User: A histidine sits on a loop of the target, an inorganic diphosphatase from the FCB group of bacteria. How does this nanobody meet it and the surface nearby?

Target: MNSAGWVDWELWEGFIRLKGITIDRPLHSVHPQYEEIVYPIDYGYVNSTVSADGEEQDIFVGTANNGLVGAIFTEDHQKSDRECKLIYDCSPKEIYLVNGFINFLPNLMHGRLLMRYLMKDLW

Starting nanobody: EVQLVESGGGLVQPGGSLRLSCAASGVTFSDNWMGWFRQAPGKGREFVATHRILDGIGRTNYADSVKGRFTISRDNAGNSVYLQMNSLRAEDTAVYYCLFSEFSIERGPKLYYYWGQGTQVTVSS

This is the structural model for those sequences.
Amino acid sequence: MNSAGWVDWELWEGFIRLKGITIDRPLHSVHPQYEEIVYPIDYGYVNSTVSADGEEQDIFVGTANNGLVGAIFTEDHQKSDRECKLIYDCSPKEIYLVNGFINFLPNLMHGRLLMRYLMKDLW
Amino acid sequence: EVQLVESGGGLVQPGGSLRLSCAASGVTFSDNWMGWFRQAPGKGREFVATHRILDGIGRTNYADSVKGRFTISRDNAGNSVYLQMNSLRAEDTAVYYCLFSEFSIERGPKLYYYWGQGTQVTVSS
């Protein structure tokens, strides 16, 4: 589902509601490998979930209180890792911020944004 | 391009106070944040305090270790940020770095990070 480049939005919003979120890279924390990079938004995982890599499902959490609004599919060029990261409670500016953050060093990683809703409908 | 000038560091006794200042010039985008990070000898750089403006809404955040002792403030023009550090402790000894980060969506989402050169704070009896 997440690995196929599309998301079951209602299923994952239900998991988020039922299981909750743990933030382990809060807003303004320093990236563990690139000390010049600071997380511009809360980042963590959906509790008690298993993604394709055996880890919990990653999630960005904003301030807009508008639920699950999208996902970003990432590819780490050095490890050939592919992941899906959910985008939750994000305003349009926060969604763009996530996209800019993931693609900050495009030679190392790039991301493809998938919207649950049209961006114009979130403004 | 953004240029940062930091000031206000120095030597102070435990329980004392210092006020750090950081002035930014060349600010381009209205979505940005400014703040302070620190690096003690032998340790990684860590978050201290920030003030973020996104869509005209300002928000502050503090590391747990400084809550209640440090206060971040930002001038009305948004070009300078200050850190009032009270009740200083030996573990606050570090080089303090100013961060200015700004965000643009004009030609695709892009983040910019600008770091100051650092100012030394030493808390010692």

Advisor: That is target His28, numbering each chain sequentially rather than by an antibody scheme. The nanobody covers it, a loop stretch from Glu35 to Pro40, and a helical face from Lys93 to Phe104. All structures and outcomes here are computed, not measured.

User: From here on, the changed residues are the binder's and their partners are the target's. Asp31 in CDR1 forms a salt bridge with Lys93, and Thr50 in CDR2 packs and hydrogen-bonds with His28. Does Asp31→Asn + Thr50→Asn improve affinity?

Advisor: No, predicted affinity drops sharply, and no reliable pose emerges. Losing the charge or reshaping the histidine's partner could each be responsible.

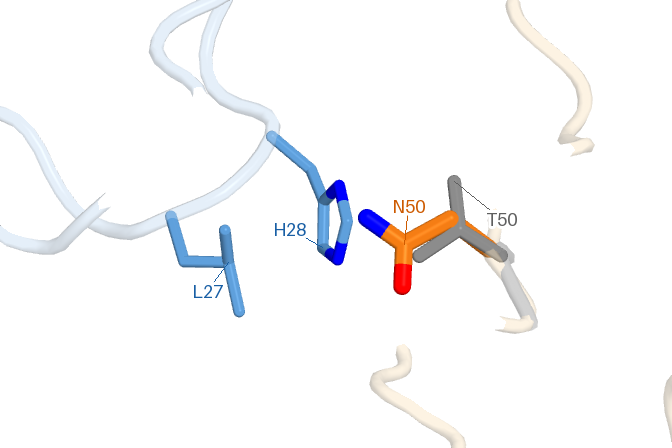
Thr50→Asn beside target Leu27 and His28, with the old side chain gray, the new one orange and target residues blue. In every panel, a dashed line is a polar contact in that particular model; the text goes by what most predictions agree on, which may be fewer bonds.

User: Ile105 in CDR3 rests against Lys93 and Tyr96. Describe the effect of Ile105→Asp.

Advisor: Predicted affinity falls steeply, and the binder's placement becomes uncertain. Despite the nearby lysine, a carboxylate is probably a poor substitute for a hydrocarbon against the tyrosine ring.

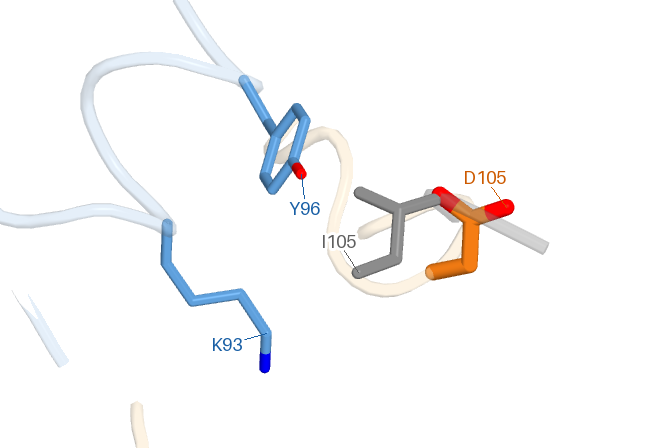
Ile105→Asp with target Lys93 and Tyr96.

User: Arg52 in CDR2 hydrogen-bonds to the Pro40 backbone and pairs with Glu94. Is Arg52→Leu favourable or unfavourable?

Advisor: Strongly unfavourable in the prediction, with no dependable pose. Leucine can supply neither the hydrogen bond nor the charge, which likely explains it.

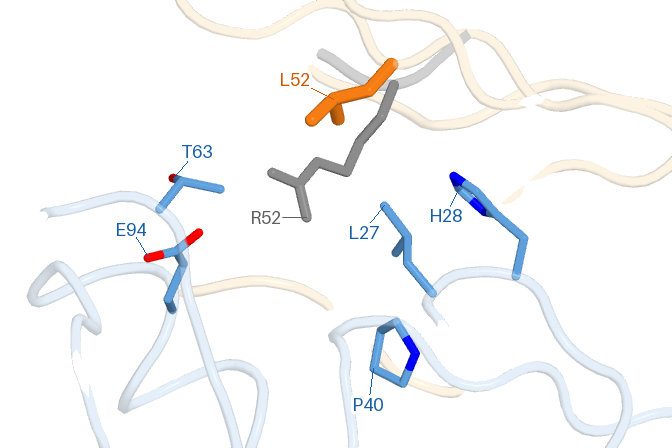
Arg52→Leu near target His28, Pro40 and Glu94.

User: Tyr113 in CDR3 packs against Ile37, Val38 and Phe104 and hydrogen-bonds to the Val38 backbone. Does Arg52→Ile + Tyr113→Leu improve affinity?

Advisor: No, it is predicted to drop a long way, and the complex is unresolved. Both changes remove groups capable of hydrogen bonding, and their shares cannot be separated.

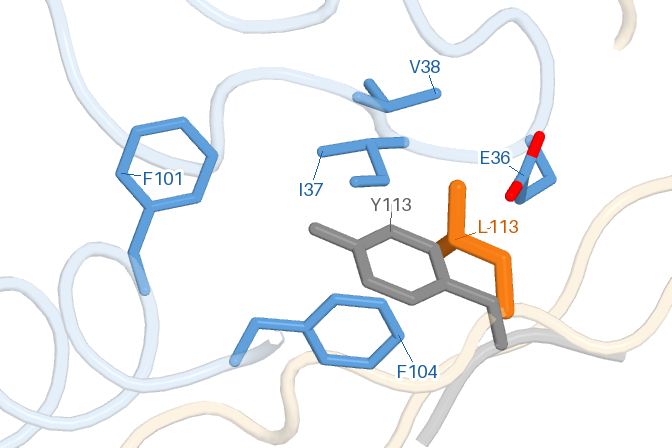
Tyr113→Leu beside target Ile37, Val38 and Phe104.

User: Like Asp31, Asp55 in CDR2 forms a salt bridge with Lys93. What follows from Asp31→Val + Asp55→Tyr?

Advisor: Predicted affinity falls heavily, leaving no trustworthy pose. The lysine plausibly needs an acidic partner, though tyrosine's bulk could also interfere.

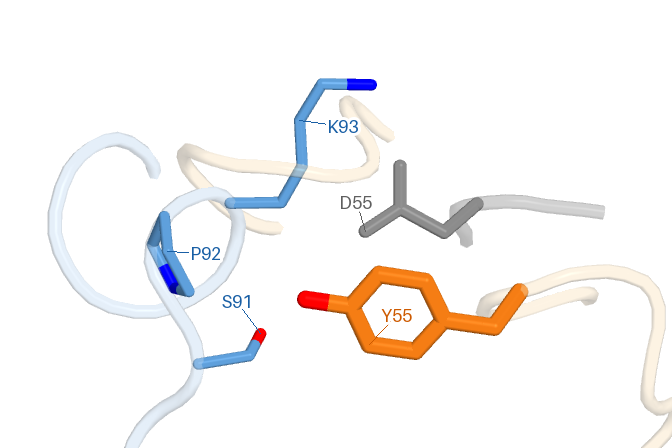
Asp55→Tyr near target Ser91, Pro92 and Lys93.

User: In CDR3, Lys110 has no steady contact, while Leu111 lies on Pro40 and Phe101. Is Lys110→Arg + Leu111→Ile favourable?

Advisor: Favourable, as modelled, and this candidate becomes the baseline. Ile111 keeps those contacts and adds Leu97 and Gly100, while Arg110 grazes Gly100. The binder's Arg45 loses its salt bridge with target Glu35. Fuller hydrophobic packing may outweigh that loss, but neither change can be credited alone.

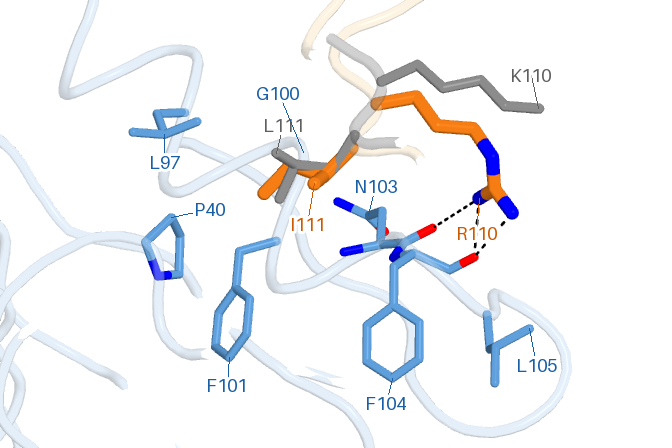
Leu111→Ile + Lys110→Arg with target Pro40, Leu97, Gly100 and Phe101.

User: Phe103 in CDR3 sits against Tyr96 and Leu97. Does Phe103→Leu improve affinity?

Advisor: Yes, predicted affinity improves, and the change is carried forward. Leucine keeps the same partners. Elsewhere, the binder's Arg52 regains its hydrogen bond to the target's Pro40 backbone, and framework Asn61 meets target His28. The smaller side chain may let the binder settle more comfortably.

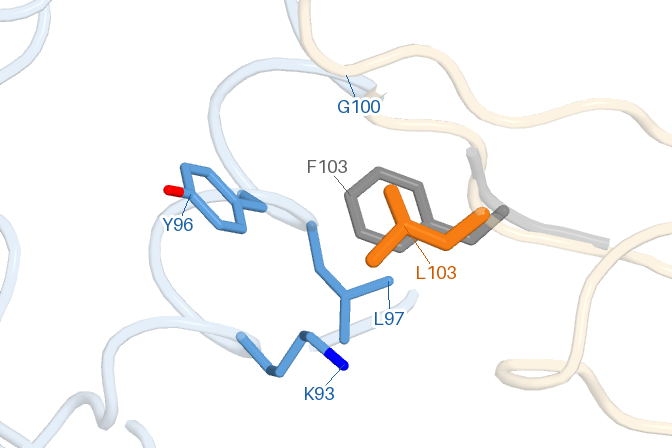
Phe103→Leu with target Lys93, Tyr96, Leu97 and Gly100.

User: Arg110 only brushes Gly100. Describe the effect of Arg110→Gly.

Advisor: Predicted affinity falls sharply. Glycine still brushes Gly100, and the binder's Leu103 gains target Lys93, but Arg52 loses its bond to target Pro40 and Pro109 leaves target Asn99. The direct contact explains little, so perhaps glycine makes CDR3 too flexible to hold its shape.

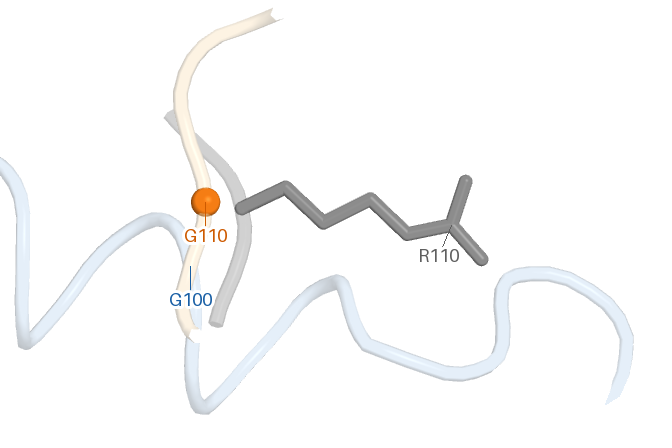
Arg110→Gly beside target Gly100.

User: Tyr113 still contacts Ile37, Val38 and Phe104. Is Tyr113→Gln favourable or unfavourable?

Advisor: Very unfavourable by prediction, with no convincing pose. Glutamine can hydrogen-bond, but it lacks the broad ring that seems to suit these hydrophobic neighbours.

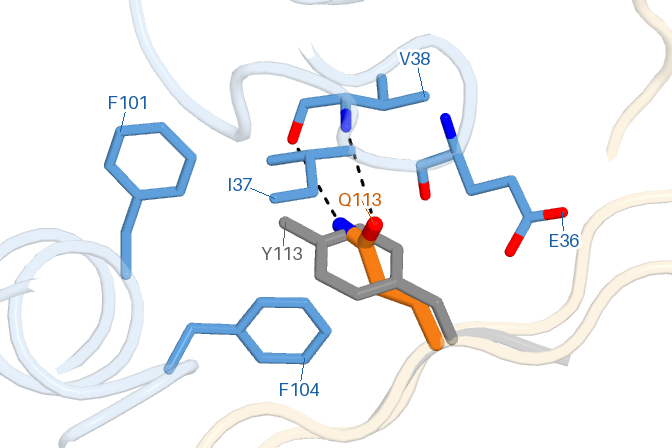
Tyr113→Gln beside target Ile37, Val38 and Phe104.

User: Arg52 bonds to the Pro40 backbone, and Leu54 in CDR2 touches Lys93 and Leu97. Does Arg52→Lys + Leu54→Ile improve affinity?

Advisor: No, predicted affinity drops, though the binder stays in place. Lys52 just skims Pro40 without the hydrogen bond, and Ile54 keeps only Lys93. Positive charge alone may not replace arginine's reach, but the lost Leu97 contact could matter too.

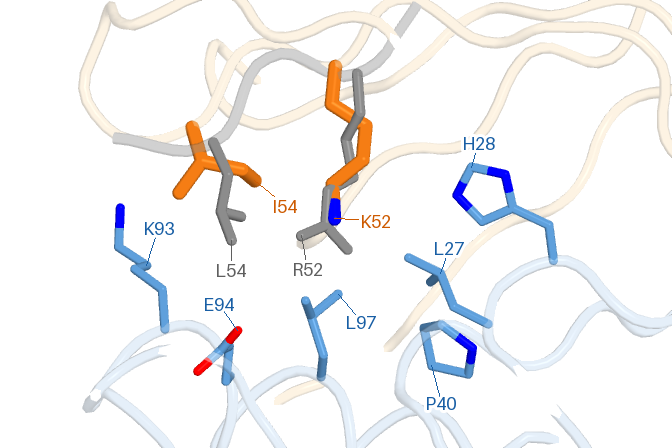
Arg52→Lys + Leu54→Ile near target Pro40, Lys93, Glu94 and Leu97.

User: Ile105 now touches Tyr96, Arg110 skirts Gly100, and Tyr113 holds the loop around Val38. What comes of Ile105→Val + Arg110→Ser + Tyr113→Thr?

Advisor: Predicted affinity falls greatly, and no clear pose remains. All three side chains shrink. Losing the tyrosine may be enough, given the glutamine result, but it is not isolated here.

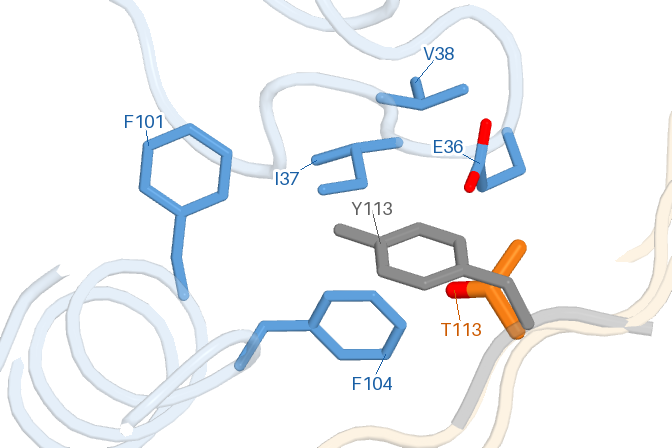
Tyr113→Thr with target Ile37, Val38 and Phe104.

User: Trp33 in CDR1 packs against Pro40 and Leu97, Asp55 pairs with Lys93, and Tyr113 bonds to Val38. Is Trp33→Leu + Asp55→Trp + Tyr113→Asp favourable?

Advisor: It is computed to be highly unfavourable, with the docking left in doubt. Two aromatic contacts and a salt bridge are disturbed together, so no single cause stands out.

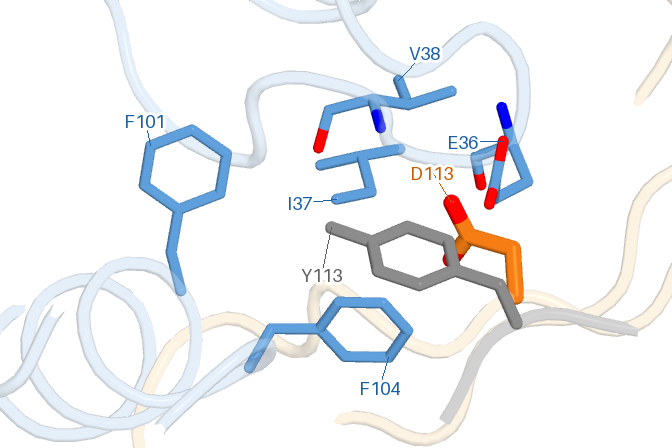
Tyr113→Asp near target Glu36, Val38 and Phe104.

User: Does Tyr113→Asp alone, at that same Ile37, Val38 and Phe104 patch, improve affinity?

Advisor: No, predicted affinity drops steeply, again without a reliable pose. This change suffices for a large loss, probably because it trades the ring for a short, charged group among hydrophobic residues.

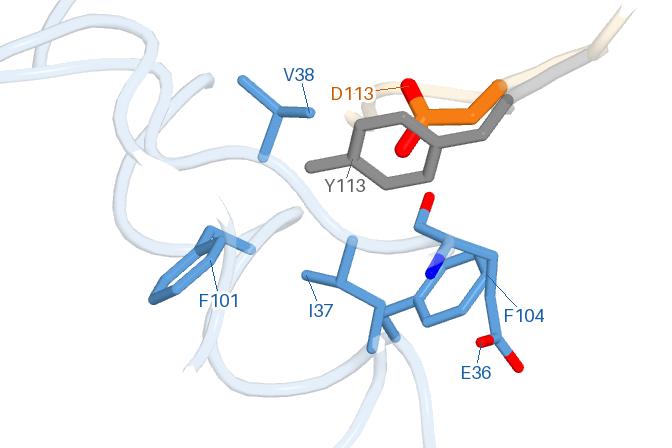
Tyr113→Asp with target Ile37, Val38, Phe101 and Phe104.

User: Arg52 bonds to Pro40, and Leu103 lies against Tyr96 and Leu97. Describe the effect of Arg52→Leu + Leu103→Phe.

Advisor: Predicted affinity falls a long way, and the pose is indeterminate. The candidate repeats a change that was costly alone and reverses a helpful one, so both may contribute.

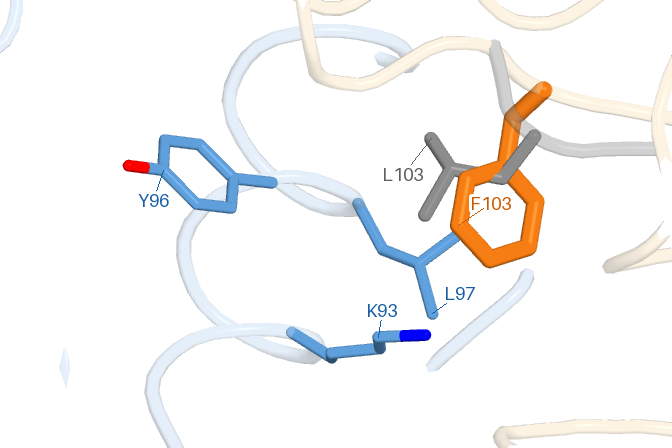
Leu103→Phe with target Lys93, Tyr96 and Leu97.

User: Trp33 touches Pro40 and Leu97, Glu102 in CDR3 has no steady partner, and Ile111 covers Pro40, Leu97, Gly100 and Phe101. Is Trp33→Met + Glu102→Leu + Ile111→Leu favourable?

Advisor: Favourable in the prediction, and all three enter the baseline. Met33 packs against His28 instead, and Leu102 has no steady partner either. Leu111 keeps isoleucine's contacts and adds a backbone-to-backbone hydrogen bond with Gly100, while the binder's Tyr113 loses target Phe104. The new bond may help, but the credit cannot be divided.

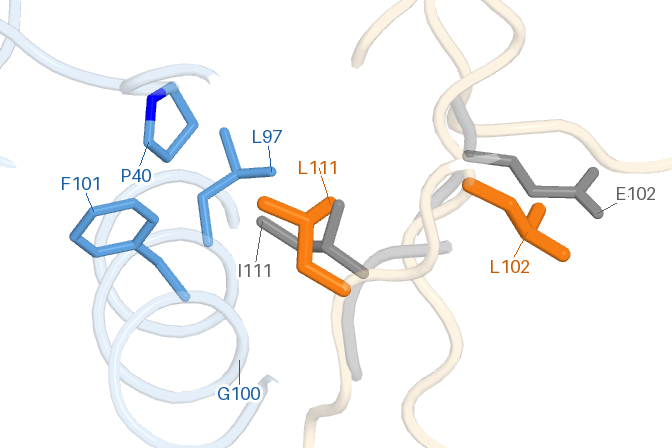
Ile111→Leu + Glu102→Leu with target Pro40, Leu97, Gly100 and Phe101.

User: Ile105 rests on Tyr96, and Leu111 sits among Pro40, Leu97, Gly100 and Phe101. Does Ile105→Arg + Leu111→Trp improve affinity?

Advisor: No, expected affinity drops sharply, with no credible pose. Tryptophan may overfill the space, and arginine brings positive charge near target Lys93. Either could be the cause.

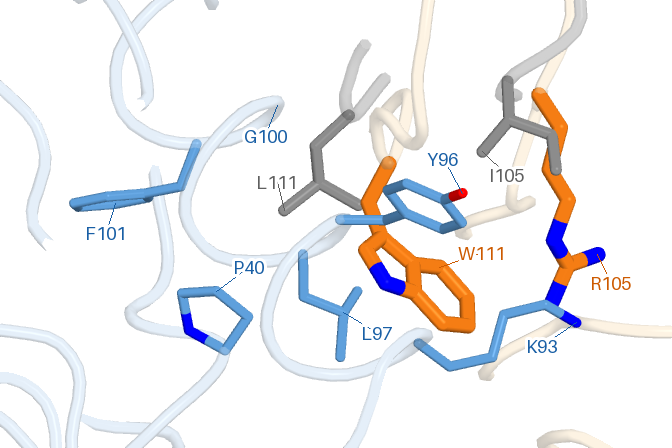
Leu111→Trp + Ile105→Arg near target Pro40, Lys93, Tyr96 and Phe101.

User: Thr50 packs and hydrogen-bonds with His28, and Leu99 in CDR3 lightly touches Val38. What results from Thr50→Leu + Leu99→Tyr?

Advisor: Predicted affinity falls heavily, and the binder shifts. Leu50 now meets Trp6, while Tyr99 packs against Gly5 and Trp6 and hydrogen-bonds to the Trp6 backbone. The binder's Asp31 stops packing against target Lys93, and Leu111 loses target Leu97 and its bond to Gly100. Added bulk and the missing threonine hydroxyl may dislodge the original arrangement.

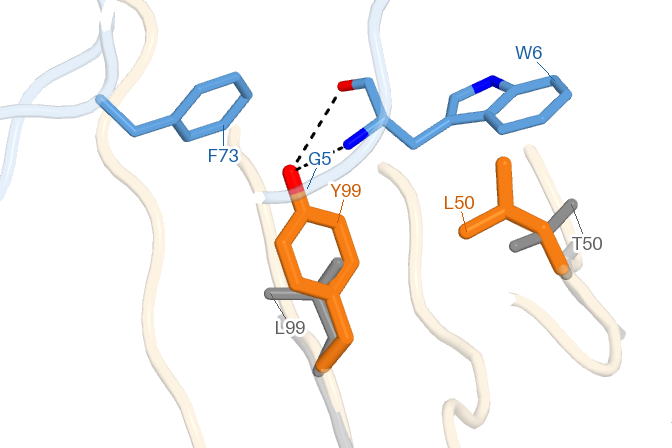
Leu99→Tyr + Thr50→Leu with target Gly5, Trp6 and Phe73.

User: Which design comes out best, and what does this target want?

Advisor: The best carries Trp33→Met + Glu102→Leu + Phe103→Leu + Lys110→Arg relative to the start. Its predicted binding is far better, and its interface is modelled with confidence.

Final nanobody: EVQLVESGGGLVQPGGSLRLSCAASGVTFSDNMMGWFRQAPGKGREFVATHRILDGIGRTNYADSVKGRFTISRDNAGNSVYLQMNSLRAEDTAVYYCLFSLLSIERGPRLYYYWGQGTQVTVSS

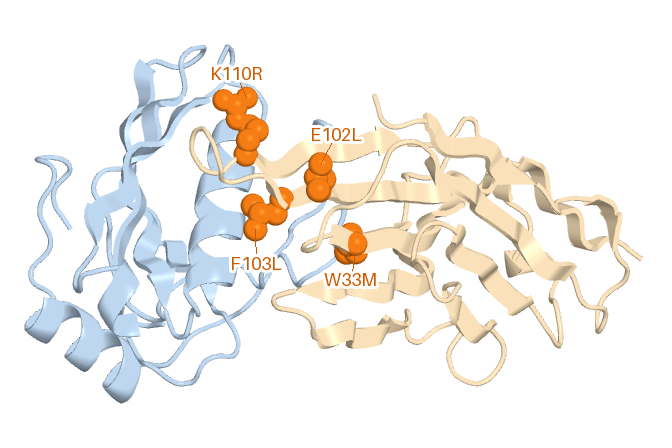
The final complex, with the target pale blue, the binder pale orange and side chains that differ from the start as orange spheres.

Along the target's loops, the predictions favor Tyr113 against Ile37 and Val38, and Arg52 bonding to the Pro40 backbone. Framework Trp115 and Arg45 add a hydrogen bond to the target's Glu36 backbone and a salt bridge with Glu35. Target His28 is met by the small, polar Thr50, along with Met33, Phe47 and Asn61.

On the helical face, they favor medium-sized aliphatic side chains: Leu103 and Ile105 against target Tyr96, and leucine or isoleucine at binder position 111 against Leu97 and Phe101. Arg110 is worth keeping, and in the final model it hydrogen-bonds to the target's Asn103 backbone. Asp31 and Asp55 beside target Lys93 also look worth keeping, though neither is changed alone.

The predictions argue against replacing the binder's Tyr113 or Arg52, putting aspartate at 105, or putting glycine at 110. Less certainly, since those changes come in pairs, they discourage extra bulk at 50, 99 and 111.